Client: The target is the UPF0102 protein CLV29_0643 from Actinomycetes.

Target sequence: MNRAELGQFGEDVAVRFLQAHGWTVVERNWRCRSGEIDIIARDGGLFVFCEVKARSGAGFGDPLEAVTRAKLQRLRELVGHWLGAYPGPRQVRIDAIAVIAGDDQLLLRHVRGIA

Starting nanobody, numbered sequentially: EVQLVESGGRLVRTGGSLRLSCAASGRTSGIARMGWFRQAPGKEREVVAAISWRSGSKSHADFVKGRFTISRDNAKNTVYLQMNSLKPEDTAVYYCAAFQSDPGDNWTYSYWGQGTQVTVSS

Backbone model:
Amino acid sequence: MNRAELGQFGEDVAVRFLQAHGWTVVERNWRCRSGEIDIIARDGGLFVFCEVKARSGAGFGDPLEAVTRAKLQRLRELVGHWLGAYPGPRQVRIDAIAVIAGDDQLLLRHVRGIA
Amino acid sequence: EVQLVESGGRLVRTGGSLRLSCAASGRTSGIARMGWFRQAPGKEREVVAAISWRSGSKSHADFVKGRFTISRDNAKNTVYLQMNSLKPEDTAVYYCAAFQSDPGDNWTYSYWGQGTQVTVSS
Repeated sequence: MNRAELGQFGEDVAVRFLQAHGWTVVERNWRCRSGEIDIIARDGGLFVFCEVKARSGAGFGDPLEAVTRAKLQRLRELVGHWLGAYPGPRQVRIDAIAVIAGDDQLLLRHVRGIA
Repeated sequence: EVQLVESGGRLVRTGGSLRLSCAASGRTSGIARMGWFRQAPGKEREVVAAISWRSGSKSHADFVKGRFTISRDNAKNTVYLQMNSLKPEDTAVYYCAAFQSDPGDNWTYSYWGQGTQVTVSS
């Protein structure tokens, strides 16, 4: 599985996890000139913008180490752009989801409110 | 490790009813949620219904609201999907999923069954 396939698989796993928790997935891979948001979901009246990081097996480090303060700031800017194009709810949160795709196990870690 | 075994899928006529079962076995402590997903040929896997193991709180996809109901039997470690008013578009492989949390770490383990085929004829 190449890097792009692993990223797509990780997003699919994250989506299924969120849906199993009663969340509605509003949009995936939303793009504008400034970047991309992996998953946009709703937990009731709350819009949650999820950054997904996936690694295979027992690879190196925590996948969420790639979510730096600079990346979080960029995510906040992207959320602002999305809100401007989609008027509606005012409650938002940014989450991160780590996915490890092991040979025998599929692991997820959902960190709420990373910003 | 958790094993999930689905049963009950079969051929039924439009308008018919069917009950799916999913039995969880193995190291089942810590299962927090279970649910049903389905995948029709050429389509992505989609959530049908899910249930919180502790609270019993349920969610159902809009496309099955009023027709399908998830339920659980804690004594048997089993979840059910009651499917009423079946339509040809409900034809799919139905998969059971379980999400297990370990109190000792921050990870959730997900497990999936092999699926059970539901076919709804016109």

Consultant: All structures and binding changes here are computed predictions rather than measurements.

Client: In the first round, is binding enhanced by editing the binder's tryptophan 107 to glutamate?

Consultant: No, predicted binding is greatly diminished. Trp107, in the CDR3 loop, rests against the target's Ala98, Ile100, Leu107, Leu108 and Arg109. The variant has no reliable pose, but a charged side chain probably suits this largely hydrophobic strand surface poorly. The starting design remains the current lead.

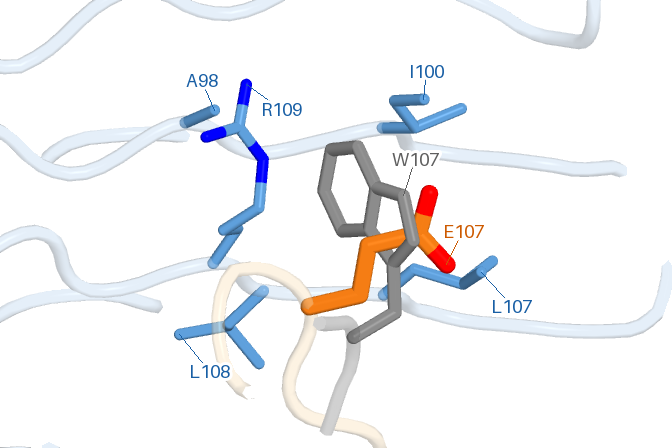
Tryptophan 107 to glutamate, overlaid on the earlier pose, with the old side chain gray, the new one orange, and target residues including Ala98, Ile100 and Leu107 blue. These views use one predicted model apiece and draw its polar contacts as dashes; the description keeps to bonds found in a majority of the models.

Client: Does tryptophan 107 to valine reduce binding?

Consultant: Yes, it reduces predicted binding, and the edit is dropped. Its placement is uncertain. Valine is hydrophobic, but presumably too small to cover the patch that the tryptophan ring spans.

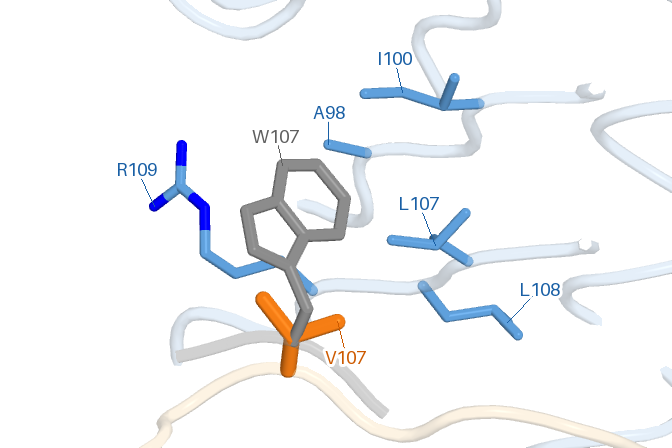
Tryptophan 107 to valine, overlaid on the earlier pose beside target Ala98, Ile100 and Leu107.

Client: Could you help me understand how threonine 108 to tryptophan affects recognition?

Consultant: Predicted recognition suffers badly, so threonine stays. In CDR3, Thr108 touches the target's Phe17 and forms a backbone hydrogen bond with the target's Leu108. No dependable pose emerges for tryptophan, whose bulk may not fit where the backbones run so close.

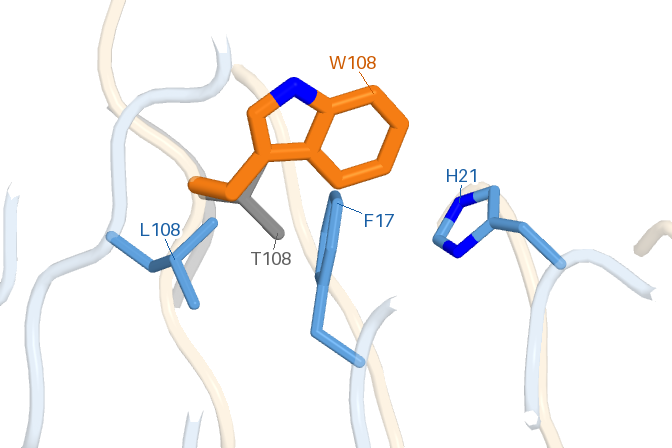
Threonine 108 to tryptophan, with target Phe17, His21 and Leu108.

Client: With phenylalanine 99 to methionine, does the variant bind more tightly than the current lead?

Consultant: No, it is expected to bind far less tightly, so Phe99 remains. This CDR3 ring lies against Phe17 and Ala20 on the target helix. The variant cannot be placed reliably; flexible methionine may be a poor substitute for a flat, rigid face.

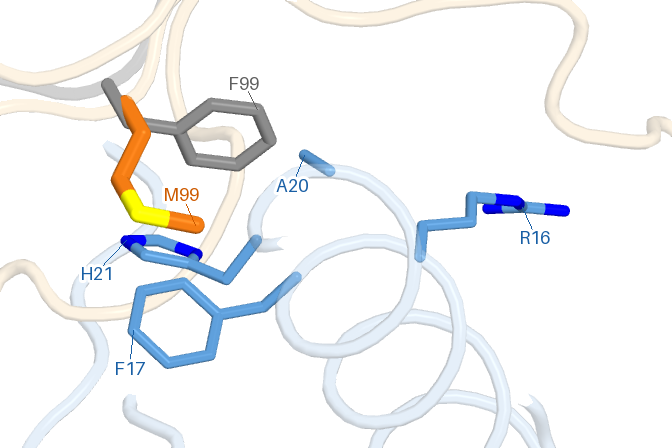
Phenylalanine 99 to methionine, overlaid on the earlier pose near target Phe17 and Ala20.

Client: What does serine 59 to asparagine do to binding?

Consultant: It strengthens predicted binding, and Asn59 joins the current lead. Ser59, in CDR2, only grazes the target's Gly22, just past the helix. Asparagine settles against that glycine and hydrogen bonds to the backbone of target Gln19, suggesting that extra reach is useful here.

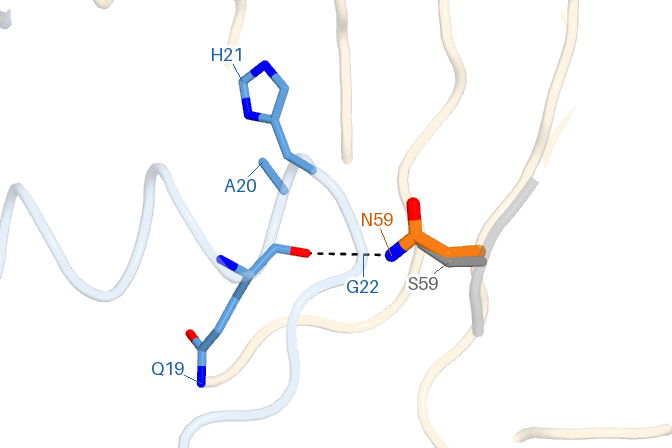
Serine 59 to asparagine, with target Gln19 and Gly22.

Client: Tell me plainly whether this set helps or harms: asparagine 106 to aspartate, tryptophan 107 to glutamate, threonine 108 to glutamate and tyrosine 109 to threonine.

Consultant: It harms predicted binding severely, and none is kept. This CDR3 stretch normally lines the target strand, with Asn106 against target Arg109 and Tyr109 against target Gln105 and Leu107. The new contacts are unresolved. Glu107 was very costly alone and could be explanation enough.

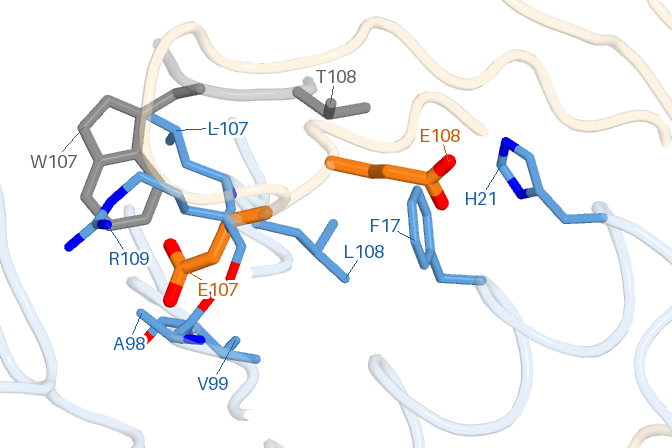
Tryptophan 107 and threonine 108 each to glutamate, overlaid on the earlier pose near target Phe17, Leu107 and Arg109.

Client: Is binding enhanced by arginine 33 to histidine?

Consultant: No, modelled binding is sharply diminished, so arginine stays. Arg33, in CDR1, leans on the target's Ala20 and His21 and hydrogen bonds to the Ala20 backbone. Histidine may be too short to do likewise, though there is no trustworthy pose to confirm that.

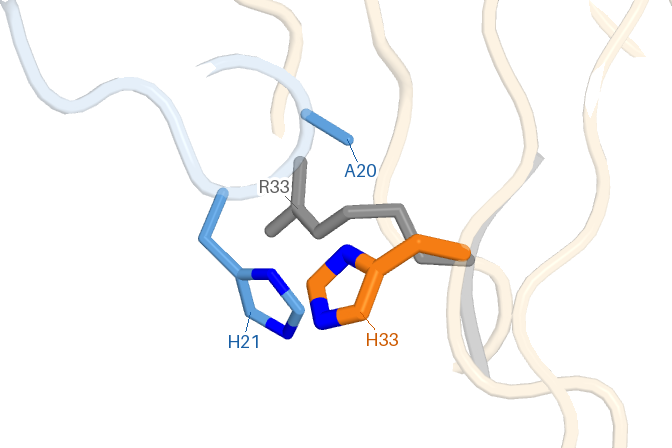
Arginine 33 to histidine, with target Ala20 and His21.

Client: Does combining arginine 33 to lysine, asparagine 106 to glycine, tryptophan 107 to arginine and threonine 108 to glutamate reduce binding?

Consultant: Yes, it greatly reduces computed binding, and the current lead stands. The edits alter residues facing both the helix and the strands, and the resulting arrangement is unclear. Charges beside hydrophobic surfaces are a plausible problem, but no single edit can be blamed.

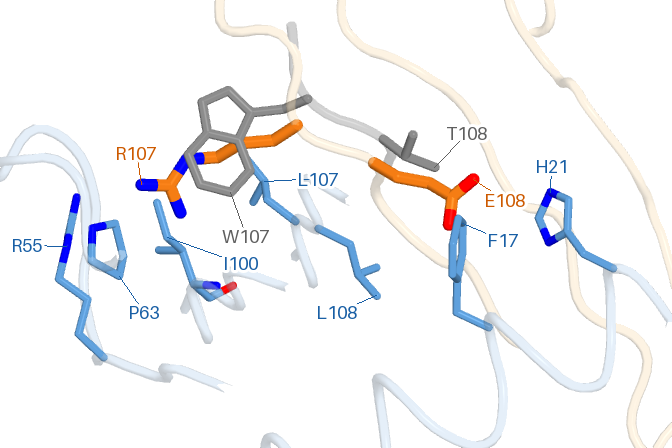
Threonine 108 to glutamate and tryptophan 107 to arginine, overlaid on the earlier pose near target Phe17, Ile100 and Leu107.

Client: I wonder how recognition responds to arginine 33 to serine, alanine 50 to leucine, phenylalanine 99 to leucine and serine 110 to leucine.

Consultant: Recognition is predicted to suffer heavily, so the set is discarded. The binder's Arg33, Phe99 and CDR2 residue Ala50 surround target Ala20, while Ser110 in CDR3 pairs its backbone with target Leu106. Reshaping the space around Ala20 may spoil the fit, but without a credible pose that remains a guess.

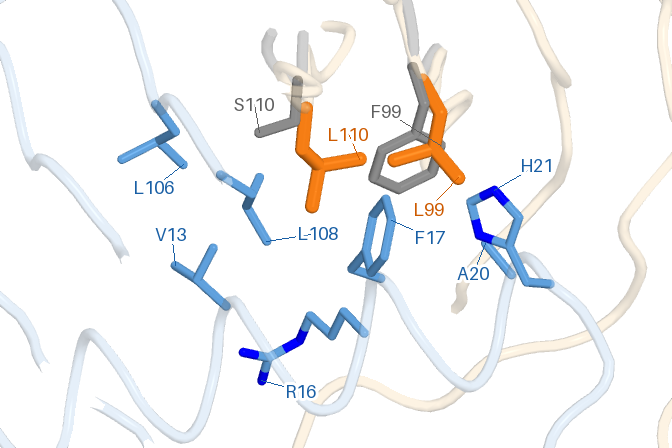
Phenylalanine 99 and serine 110 each to leucine, overlaid on the earlier pose near target Phe17, Ala20 and Leu106.

Client: Does tyrosine 109 to aspartate give tighter binding than the current lead?

Consultant: No, predicted binding is much looser, and tyrosine is retained. Its ring lies across the target's Gln105 and Leu107. The variant's placement is doubtful, but small, charged aspartate seems ill suited to covering a leucine.

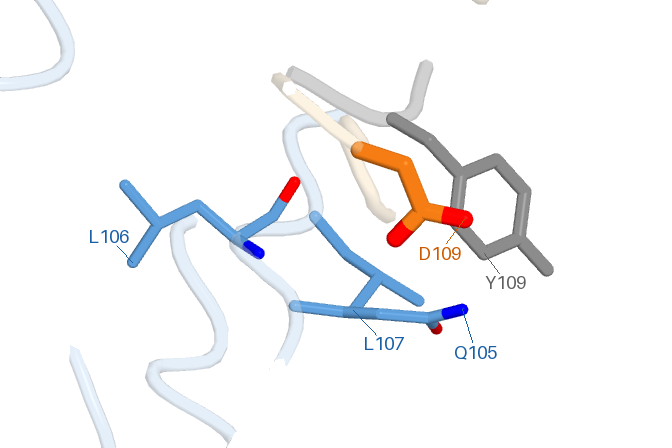
Tyrosine 109 to aspartate, overlaid on the earlier pose beside target Gln105, Leu106 and Leu107.

Client: What do arginine 33 to lysine, asparagine 59 to tryptophan, tryptophan 107 to glutamate and threonine 108 to aspartate do together?

Consultant: They greatly weaken predicted binding and are left behind. The side chains that hydrogen bond to the target helix are replaced, and acids take over positions facing its Phe17 and Ile100. No convincing pose results, and with the damaging Glu107 present, the other edits cannot be judged individually.

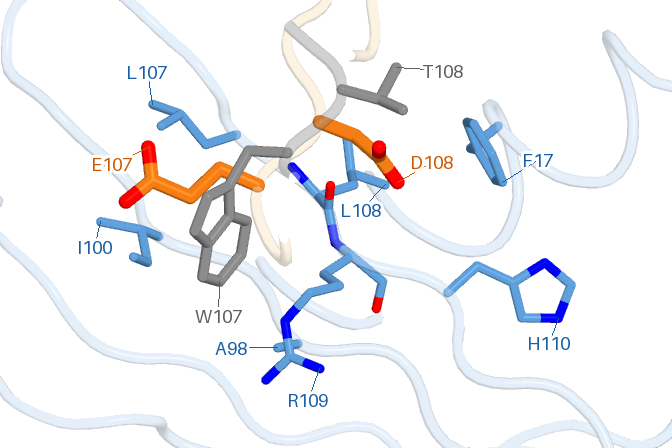
Tryptophan 107 to glutamate and threonine 108 to aspartate, overlaid on the earlier pose near target Phe17, Ile100 and Leu108.

Client: Plainly, does asparagine 106 to glutamate help or harm?

Consultant: It helps predicted binding, and Glu106 enters the current lead. Asparagine already touches the target's Arg109. Glutamate keeps that contact and adds a salt bridge, so the gain probably comes from giving an acid a positively charged partner.

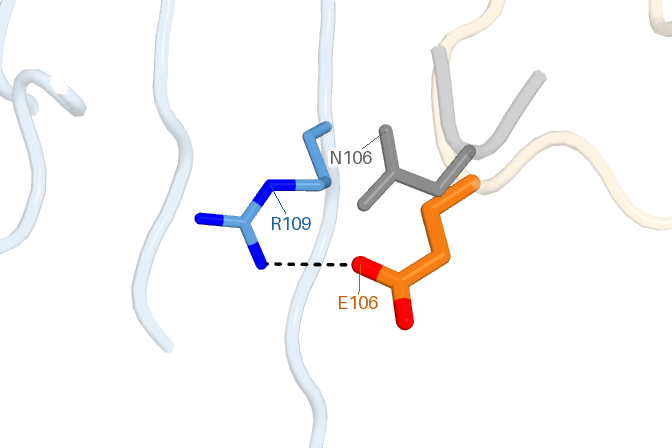
Asparagine 106 to glutamate, with target Arg109.

Client: Does serine 110 to valine reduce binding?

Consultant: No, it increases modelled binding, and Val110 is carried forward. In the current lead, serine both touches target Leu106 and pairs with its backbone. Valine does the same, while the binder's framework Phe37 loses contact with target Ala20. The contacts therefore do not explain the gain, though valine's hydrophobicity and preference for strands might.

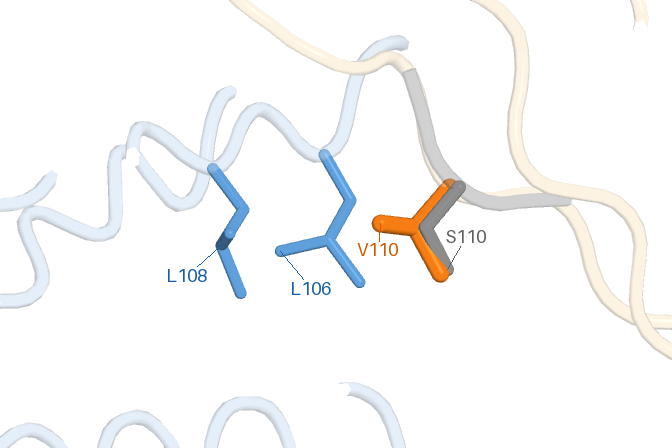
Serine 110 to valine, with target Leu106 and Leu108.

Client: Help me understand the effect on recognition of lysine 58 to alanine, aspartate 105 to serine, glutamate 106 to asparagine and threonine 108 to valine.

Consultant: Predicted recognition improves, and this whole variant becomes the current lead. Binder positions 58, in CDR2, and 105, in CDR3, have no lasting target contact before or after. Restoring Asn106 gives up the salt bridge but still touches target Arg109. Val108 keeps threonine's contact with target Phe17 and its backbone bond to target Leu108. Swapping a hydroxyl for a methyl beside that ring may help, but this round isolates no edit.

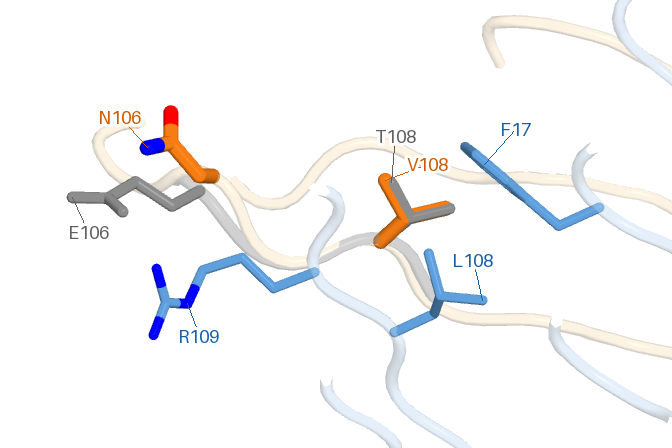
Threonine 108 to valine and glutamate 106 to asparagine, with target Phe17, Leu108 and Arg109.

Client: With asparagine 59 to isoleucine, does the binder hold on more tightly?

Consultant: No, about as tightly in the prediction, so Asn59 stays. Isoleucine loses the hydrogen bond to target Gln19 but still meets Gly22, and a salt bridge appears between binder Glu44 and target Arg28. Reaching Gly22 may matter more than the hydrogen bond, or the new bridge may compensate.

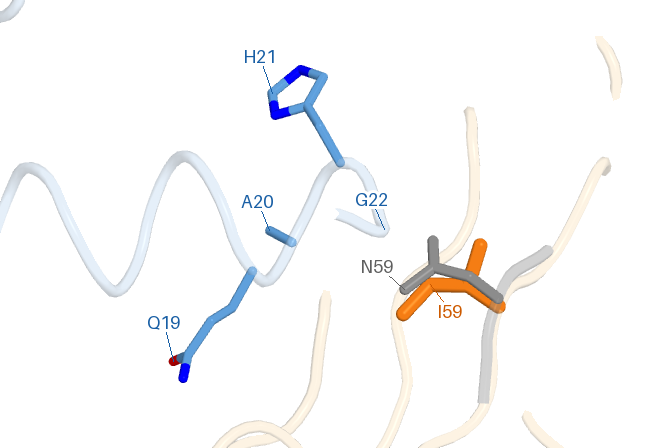
Asparagine 59 to isoleucine, with target Gln19 and Gly22.

Client: What happens to binding with asparagine 59 to glutamine, asparagine 106 to serine, valine 108 to isoleucine and tyrosine 109 to methionine?

Consultant: Computed binding weakens, leaving the current lead in place. Gln59 touches target Gly22 without bonding to Gln19, and Met109 meets target Leu107 but misses Gln105. Ser106 and Ile108 preserve their predecessors' contacts, and binder Glu44 again pairs with target Arg28. Losing the tyrosine's coverage may contribute, though the effects cannot be separated.

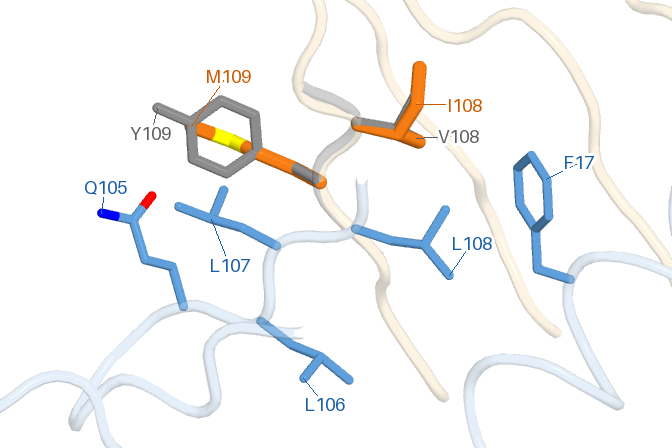
Valine 108 to isoleucine and tyrosine 109 to methionine, with target Phe17, Gln105 and Leu107.

Client: Tell me whether arginine 33 to serine, valine 108 to isoleucine, tyrosine 109 to histidine and valine 110 to isoleucine help or harm.

Consultant: Together they harm predicted binding and are not adopted. Ser33 loses target Ala20 and merely brushes His21. Ile108 keeps its backbone bond but leaves target Phe17, and His109 retains only target Leu107. Ile110 gains contact with target Leu108, and binder Asn59 adds a hydrogen bond to the Ala20 backbone, apparently too little to offset the losses.

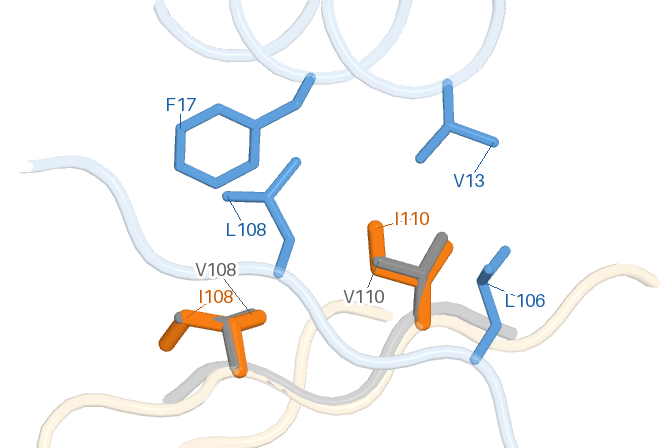
Valines 108 and 110 each to isoleucine, with target Val13, Phe17, Leu106 and Leu108.

Client: Which design ranks highest overall?

Consultant: The round fourteen variant, which has a confidently modelled interface and is predicted to bind far better than the start. It differs by Ala58, Asn59, Ser105, Val108 and Val110.

Final sequence: EVQLVESGGRLVRTGGSLRLSCAASGRTSGIARMGWFRQAPGKEREVVAAISWRSGSANHADFVKGRFTISRDNAKNTVYLQMNSLKPEDTAVYYCAAFQSDPGSNWVYVYWGQGTQVTVSS

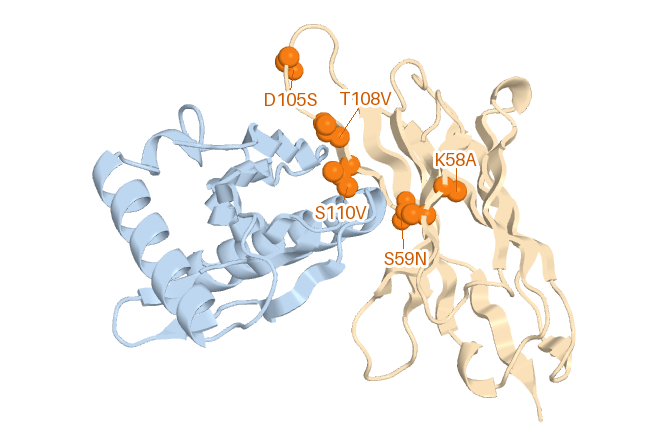
The final complex, with the target pale blue, the binder pale orange and side chains differing from the start as orange spheres.

Client: What does this target want from a binder?

Consultant: The predictions favor a CDR3 that pairs with the target strand through the backbones of binder positions 108 and 110. Valine suits both, though only at 110 is its benefit isolated. Large aromatics are preferred alongside: Trp107 over the target's Ala98 and Ile100 patch, and Tyr109 over its Gln105 and Leu107.

At the target helix, they favor the binder's Phe99 against Phe17 and Ala20, a long Arg33 reaching the Ala20 backbone, and asparagine or isoleucine at 59 reaching Gly22. The binder's Ala50 and framework residues Phe37, Arg45, Val47 and Trp112 also meet the helix, but none is varied alone.

They disfavor shrinking those CDR3 aromatics, placing tryptophan at binder position 108, or putting acids at 107 or 109. Glutamate at 106 is favored as a single edit, opposite the target's Arg109, although the highest ranked design does without it.